How does a binder grip a sheet on which acidic, basic and nonpolar side chains lie close together? That is the problem posed by this site on a DUF4138 domain-containing protein from Hymenobacter, and the binder facing it is a 126-residue nanobody. All structures and binding outcomes here are computed predictions, with no measurements behind them.

Target: MIQKLGIILLLIGLTSANGVAQSPRKVTRLRIVKTEFLGYREYVITDSTIRVEIHDVATTDSLLVREITSVERNQLLAPLDQVYLSGLKNSYQGKSTDTDMPGYTFMVVKGSFAKQINLYEYRLRCLYDVSVRLDALLPEAFRLNYATYTAK

Starting nanobody: QVQLVESGGGLVQAGGSLRLSCAASGNILRILDAGWYRQTPGSQRELVATIFDTLRSSAGNTNYVDSVKGRFTISGDNAKNTVYLQMSSLKPEDTAVYYCNLLGVIRGRPGAYNYWGQGTQVTVSS

Backbone model:
């Protein structure tokens, strides 16, 4: 069994057995999937880029790759650096029972520790702060708009 | 609902090859990631291979347990919602039930979830 990033860490449960893990301070990987009834959006923050893919059954897929500096990347991810990820729930759901609102899945890695969080109609502060900083680096059509949706 | 169907297992002589397939059906919108696991009786299920971001298979997004590196290759076909494990230079110690796991999103359900197949037997004779 070898430590692997992303899915392997989530699938094999490398978190501390007592739930109080000493997470590395800096986020090493962030992936966000926004799920909608007719499609999804995927956001991947690497060392040097933000990649956004928009997939909708009714339209042609869209791709944006934005280069980012290390300063921009560090400022973008800073709200998560101070968070003990093991203390967060795996899912958060607000009071809405409608299934036509977007869902959000944040996949966050700090070194060998990985956390996947599903959110529906719920604003989790540290993730909201990251999302605002992310959207400031993106043109409007590619923005995540996490937990800032107005009622339809 | 999503269902995973593994296929391609069977009996093969040492040094031989098999290709396992894992086809996803139902209301799936996107397979995000995938993995193959194996299990022998009396043991825990062992990770064999993973692929991160199945739409963009590349050298940097696959991982293998050391015992299969250079012999096994994981890949995906997004048009068929299918993930493969190409197994070459098979050894008797590769004998196991092989399971696929897919992390995916489905139409009408927010979030990403893991789905497991039922397993396919691979038996390698010496």
């Amino acid at each position: 069994m070898i430590q692997k990033l992303g899915i392997i860490l989530l699938l094999i449960g490398l978190t501390s057995a007592n739930g109080v893990a000493q997470s590395p301070r800096k986020v090493t990987r962030l992936r966000i999937v926004k799920t909608e009834f007719l499609g999804y959006r995927e956001y991947v923050i690497t060392d040097s880029t933000i990649r956004v893919e928009i997939h909708d059954v009714a339209t042609t897929d869209s791709l944006l790759v934005r280069e980012i500096t290390s300063v921009e990347r560090n400022q973008l991810l800073a709200p998560l650096d101070q968070v003990y990820l093991s203390g967060l729930k795996n899912s958060y759901q607000g009071k809405s029972t409608d299934t036509d609102m977007p869902g959000y899945t944040f996949m966050v890695v700090k070194g060998s520790f990985a956390k996947q969080i599903n959110l529906y109609e719920y604003r989790l502060r540290c993730l909201y702060d990251v999302s605002v900083r992310l959207d400031a680096l993106l043109p409007e059509a590619f923005r995540l708009n996490y937990a800032t949706y107005t009622a339809k | 609902q999503v269902q995973l169907v593994e296929s391609g297992g069977g009996l093969v002589q040492a040094g031989g090859s098999l290709r396992l397939s894992c086809a996803a059906s139902g209301n799936i919108l996107r397979i995000l990631d995938a993995g193959w696991y194996r299990q022998t009786p009396g043991s825990q299920r062992e990770l064999v291979a993973t692929i991160f971001d199945t739409l963009r298979s590349s050298a940097g997004n696959t991982n293998y347990v050391d015992s299969v590196k250079g012999r096994f290759t994981i890949s995906g076909d997004n048009a068929k919602n299918t993930v493969y494990l190409q197994m070459s230079s098979l050894k008797p110690e590769d004998t196991a039930v092989y399971y696929c796991n897919l992390l995916g999103v489905i139409r009408g359900r927010p979030g990403a979830y893991n789905y497991w197949g039922q397993g396919t037997q691979v038996t390698v004779s010496s």

Numbering runs sequentially along each chain, not by an antibody scheme. Each mutant is made from, and compared with, the working design, meaning the best so far.

## Mutant 1

Does changing D to Y at position 53 gain or lose affinity for the target?

Result: It loses a great deal of predicted affinity. Binder D53, in CDR2, sits near the target's acidic E42 and E53, so removing its charge might seem helpful. Yet the tyrosine mutant has no reliable pose, and the contacts do not explain why.

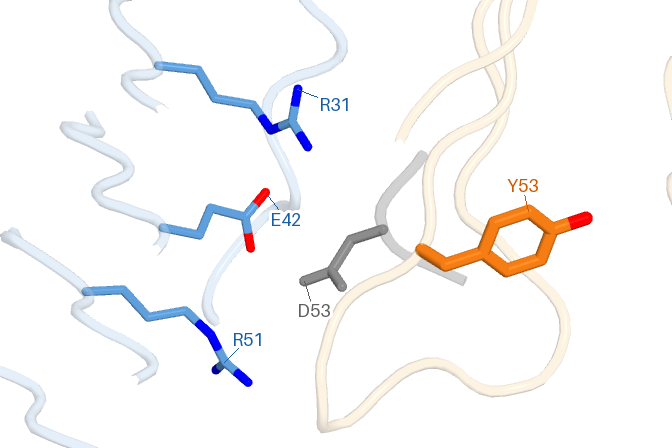
D to Y at position 53, with the old side chain gray, the new one orange, and target R31, E42 and R51 blue. Here and below, any dashes link polar atoms that lie close in one sampled model; the discussion ignores those that don't recur across predictions.

## Mutant 2

Would D to Y at position 33 be worth keeping?

Result: No, predicted binding declines sharply. In CDR1, D33 forms a salt bridge with target R31. A bulky, neutral tyrosine cannot replace that charge pair, which may be why no convincing complex emerges.

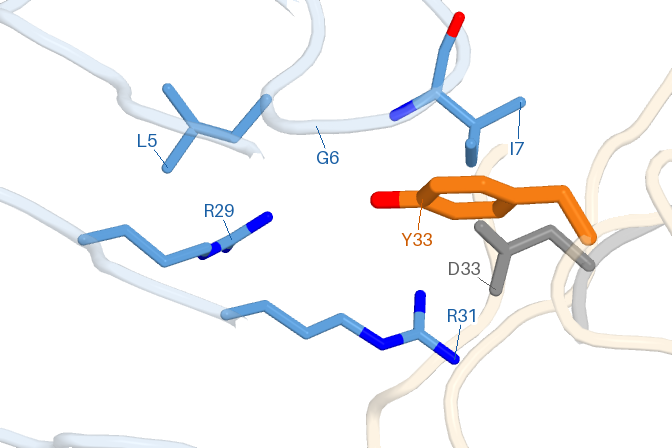
D to Y at position 33, laid onto the earlier pose, with target R29 and R31.

## Mutant 3

Does P to R at position 110 strengthen binding?

Result: No, modelled binding gets far weaker. P110 in CDR3 rests against target Y120, while the arginine mutant cannot be placed with confidence. Proline probably offers both a compact surface for the aromatic ring and a restraint on the loop.

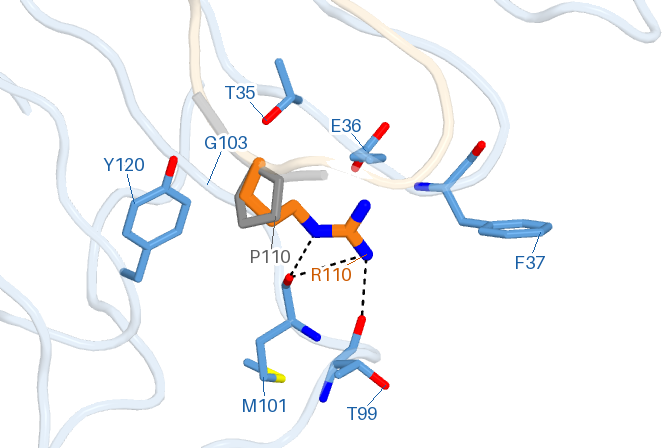
P to R at position 110, with target T35, M101 and Y120.

## Mutant 4

Is affinity gained or lost with D to F at position 53?

Result: Predicted affinity falls steeply. Phenylalanine removes the charge near target E42 and E53, but leaves the pose uncertain. Since tyrosine fares similarly, the trouble may be aromatic bulk or the loss of aspartate itself.

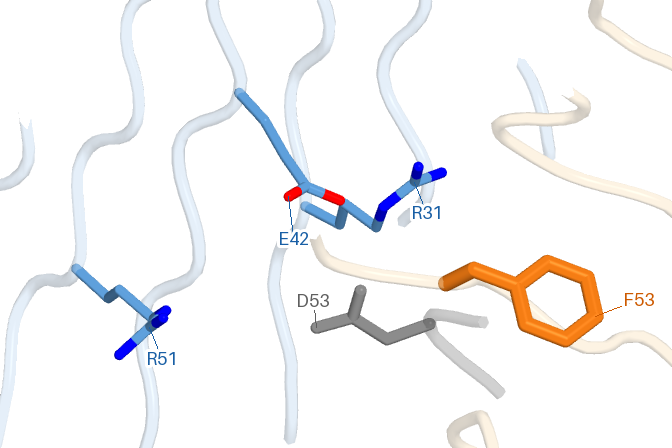
D to F at position 53, with target R31, E42 and R51.

## Mutant 5

Should R to Y at position 30 be avoided?

Result: Yes, predicted binding drops. Although close to the target's positive R31, R30 in CDR1 forms a salt bridge with target E42, and both lies against and hydrogen-bonds to target Y40. Tyrosine gives no dependable pose, plausibly because it cannot fill all these roles.

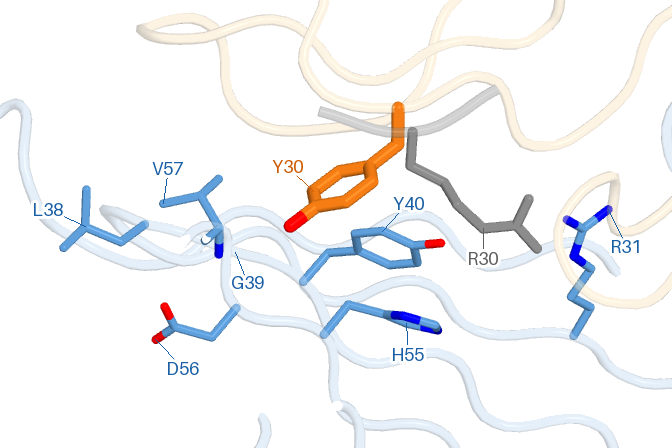
R to Y at position 30, with target R31, Y40 and H55.

## Mutant 6

Would L to I at position 32, together with P to R at position 110, be worth adopting?

Result: No, computed binding declines greatly. L32 in CDR1 ordinarily meets target V33, and binder P110 meets target Y120; the mutant's placement is unresolved. The arginine is already damaging alone, so isoleucine's share is unknown.

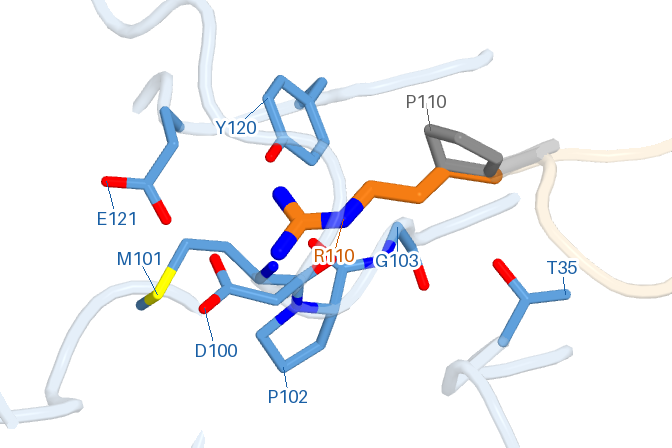
P to R at position 110, laid onto the earlier pose, with target M101 and Y120.

## Mutant 7

Does pairing L to I at position 32 with L to F at position 55 strengthen binding?

Result: No, binding is predicted to be much weaker. Beforehand, binder L32 contacts target V33, and L55 in CDR2 grazes target Y40. Afterwards, no trustworthy pose remains. Both mutations preserve nonpolar character, which suggests a problem of shape, but either could be responsible.

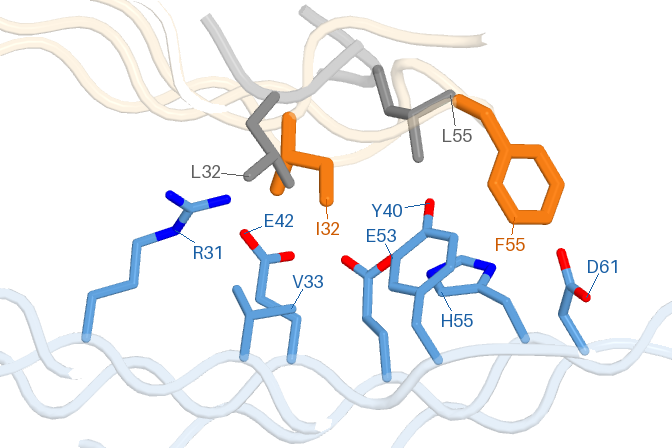
L to I at position 32 and L to F at position 55, with target V33 and Y40.

## Mutant 8

Does Y to A at position 113 gain or lose affinity?

Result: It loses predicted affinity. Y113 in CDR3 only brushes target N118, yet trimming it leaves the complex poorly defined. So light a contact hardly explains the loss; the ring may instead support its own loop.

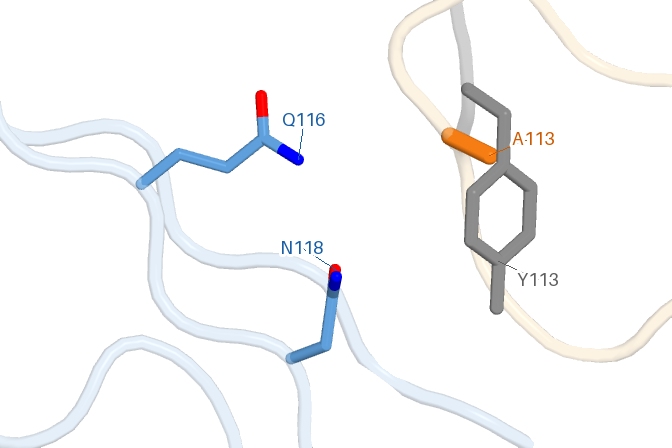
Y to A at position 113, with target Q116 and N118.

## Mutant 9

Should F to V at position 52, combined with G to L at position 108, be avoided?

Result: Yes, modelled binding drops. F52 in CDR2 lies against target R31, whereas G108 in CDR3 has no lasting target contact. The mutant has no clear pose. Valine may cover the arginine less well, or leucine may strain the loop.

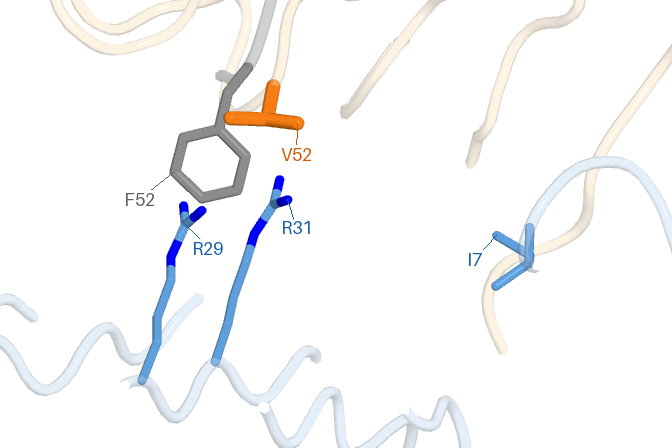
F to V at position 52, with target I7, R29 and R31.

## Mutant 10

Compared with the working design, does G to A at position 111 gain or lose affinity?

Result: It loses predicted affinity by a wide margin. G111 in CDR3 makes a backbone hydrogen bond to target T35, and with alanine the binder cannot be reliably positioned. The loop may need glycine's backbone angles, or lack room for even a methyl group.

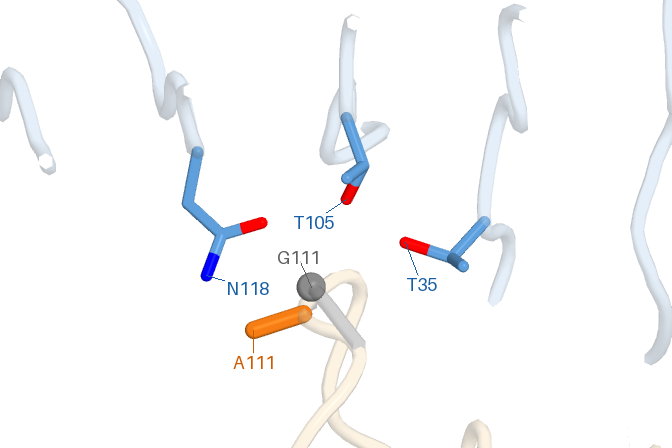
G to A at position 111, laid onto the earlier pose, with target T35, T105 and N118.

## Mutant 11

Would T to P at position 50 be worth keeping?

Result: No, predicted binding declines severely. T50 in CDR2 has no consistent target partner, but the proline mutant's pose is in doubt. The effect is probably indirect, as proline removes a backbone hydrogen-bond donor and can distort the local fold.

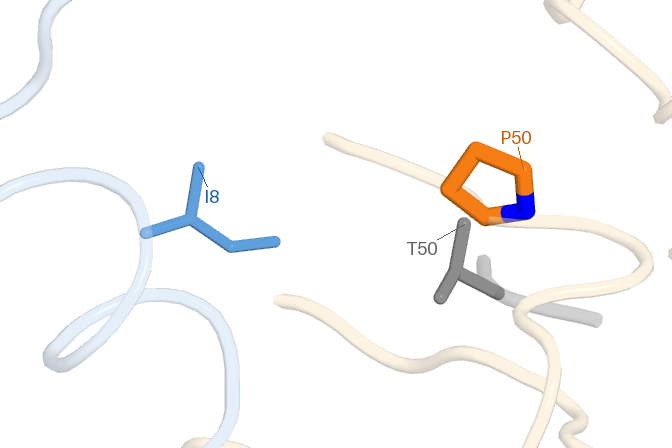
T to P at position 50, with target I8.

## Mutant 12

Does R to Y at position 56 strengthen binding?

Result: No, predicted binding stays about the same. R56 in CDR2 lies near the like-charged target R51, and tyrosine packs against that residue instead. The pose shifts: binder D53 gains a salt bridge with target R29, while framework Y37 loses its packing with target L11. These changes may cancel, and the mutation is not carried forward.

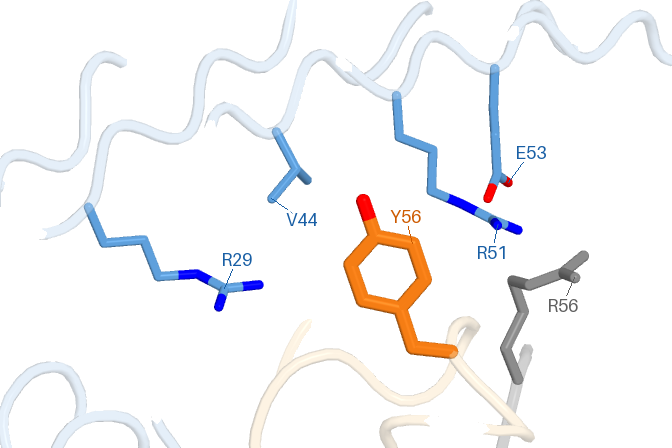
R to Y at position 56, with target R29, V44, R51 and E53.

## Mutant 13

Is affinity gained or lost with T to K at position 50 plus N to W at position 101?

Result: Predicted affinity is lost. Binder T50 has no stable target contact, and N101 in CDR3 just reaches target L11. The larger replacements give no credible pose; they may crowd the binder's own structure, but the contacts cannot settle this.

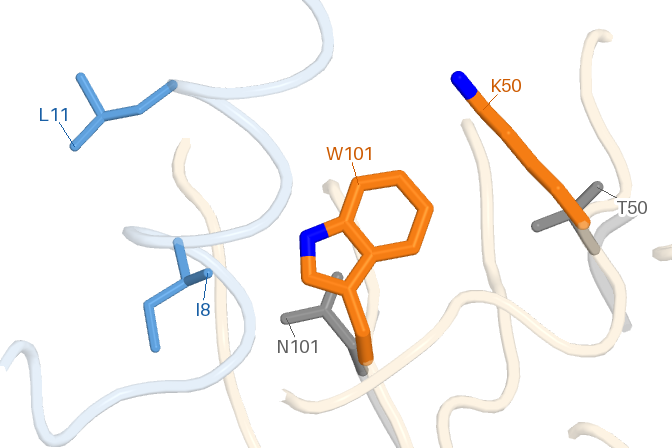
T to K at position 50 and N to W at position 101, with target I8 and L11.

## Mutant 14

Should A to V at position 112 be avoided?

Result: No, it boosts predicted binding. A112 in CDR3 makes backbone hydrogen bonds to target T105, Q116 and N118, and sits against T105. Valine keeps all of these and also reaches target V33, probably filling nonpolar space that alanine leaves open. The pose shifts, and binder R107 loses its packing with target F37. This mutant becomes the working design.

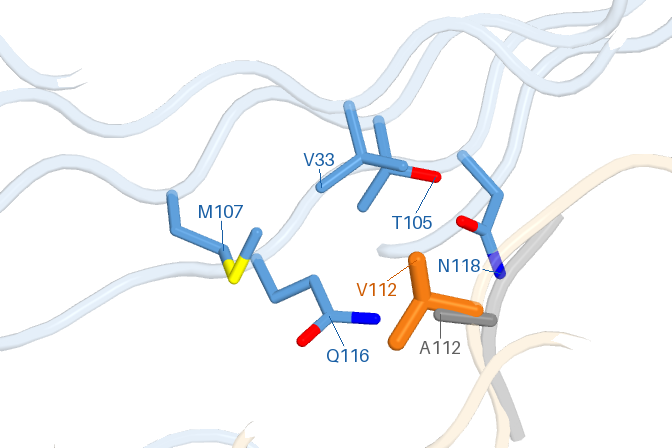
A to V at position 112, with target V33, T105, M107, Q116 and N118.

## Mutant 15

Does D to S at position 33, with A to S at position 34, gain or lose affinity against the working design?

Result: It loses much of its computed affinity. Binder D33 pairs with target R31, while its CDR1 neighbor A34 has no regular target contact. The mutant's pose is uncertain. Losing the salt bridge is a likely cause, though the two mutations are not separated.

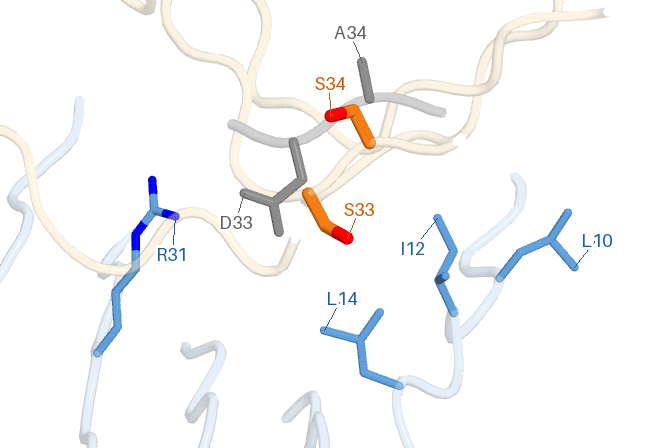
D to S at position 33 and A to S at position 34, with target I12 and R31.

## Mutant 16

Would V to I at position 105 be worth keeping?

Result: Yes, predicted binding improves. Binder V105 in CDR3 rests on target T35, whereas isoleucine spans target V33, T35 and Y40. The pose adjusts, also bringing binder L32 against target V33. The extra carbon seems to give a closer fit to this uncharged patch. The mutation joins V112 in the working design.

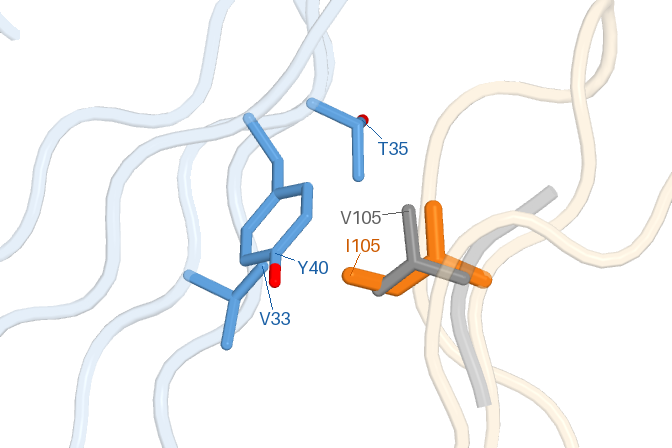
V to I at position 105, with target V33, T35 and Y40.

## Mutant 17

Does D to E at position 33, together with R to P at position 107, strengthen binding?

Result: No, modelled binding gets far weaker. Binder E33 keeps the salt bridge to target R31 but lies against target G6 instead of I12. In CDR3, proline gives up arginine's faint contact with target F37.

The pose shifts. Binder R56 gains a salt bridge to target D61 and binder D53 leaves the vicinity of target E42, but binder R30 loses its bridge to E42 and binder I105 parts from target V33. Either the longer acid or the stiffer loop could drive this apparently poor exchange.

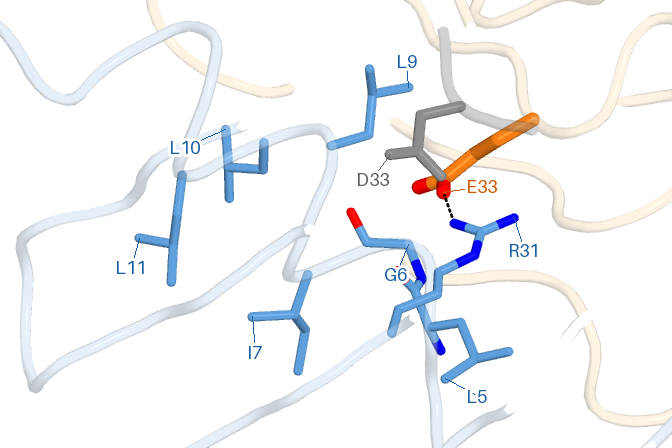
D to E at position 33, with target G6 and R31.

## Mutant 18

Is affinity gained or lost with L to R at position 55 plus N to S at position 114?

Result: Predicted affinity is gained. Where binder L55 only skims target Y40, arginine forms salt bridges with target E42 and E53. In CDR3, serine drops asparagine's marginal contacts with target I8, L9 and L10, and binder L32 loses its packing with target V33. The new charge pairs are the likeliest source of the gain, although neither mutation is tested alone. Both are carried forward.

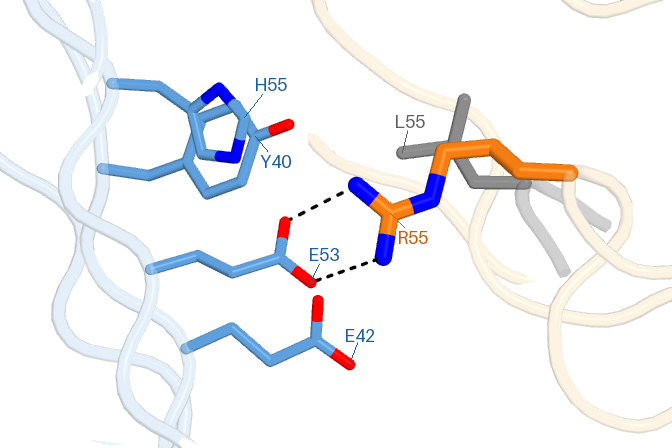
L to R at position 55, with target Y40, E42, E53 and H55.

## What this target wants

The best design is mutant 18, which carries L to R at position 55, V to I at position 105, A to V at position 112 and N to S at position 114. It is predicted to bind far better than the start, with a confidently modelled interface.

Final nanobody: QVQLVESGGGLVQAGGSLRLSCAASGNILRILDAGWYRQTPGSQRELVATIFDTRRSSAGNTNYVDSVKGRFTISGDNAKNTVYLQMSSLKPEDTAVYYCNLLGIIRGRPGVYSYWGQGTQVTVSS

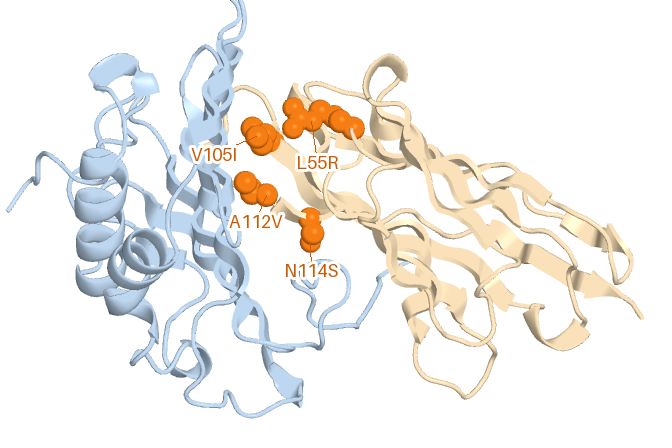
The final complex, with the target pale blue, the binder pale orange and the side chains that differ from the start as orange spheres.

The predictions favor matched charges in CDR1 and CDR2: arginine at position 30 for target Y40 and E42, aspartate at 33 for target R31, and probably arginine at 55 for target E42 and E53. Phenylalanine at 52 supplies a flat surface against target R29 and R31.

In CDR3, they favor modestly larger, branched nonpolar side chains. Isoleucine at 105 covers target V33, T35 and Y40, while valine at 112 meets target V33, T105 and M107 and preserves the backbone hydrogen bonds. Proline at 110, against target Y120, and glycine at 111, bonded to target T35, are best retained.

The predictions argue against tyrosine at binder positions 30 or 33, aromatic rings at 53, proline at 50 and alanine at 113, while tyrosine at 56 offers no clear advantage. A residue that makes little contact, or sits beside a like charge, is not necessarily free to change.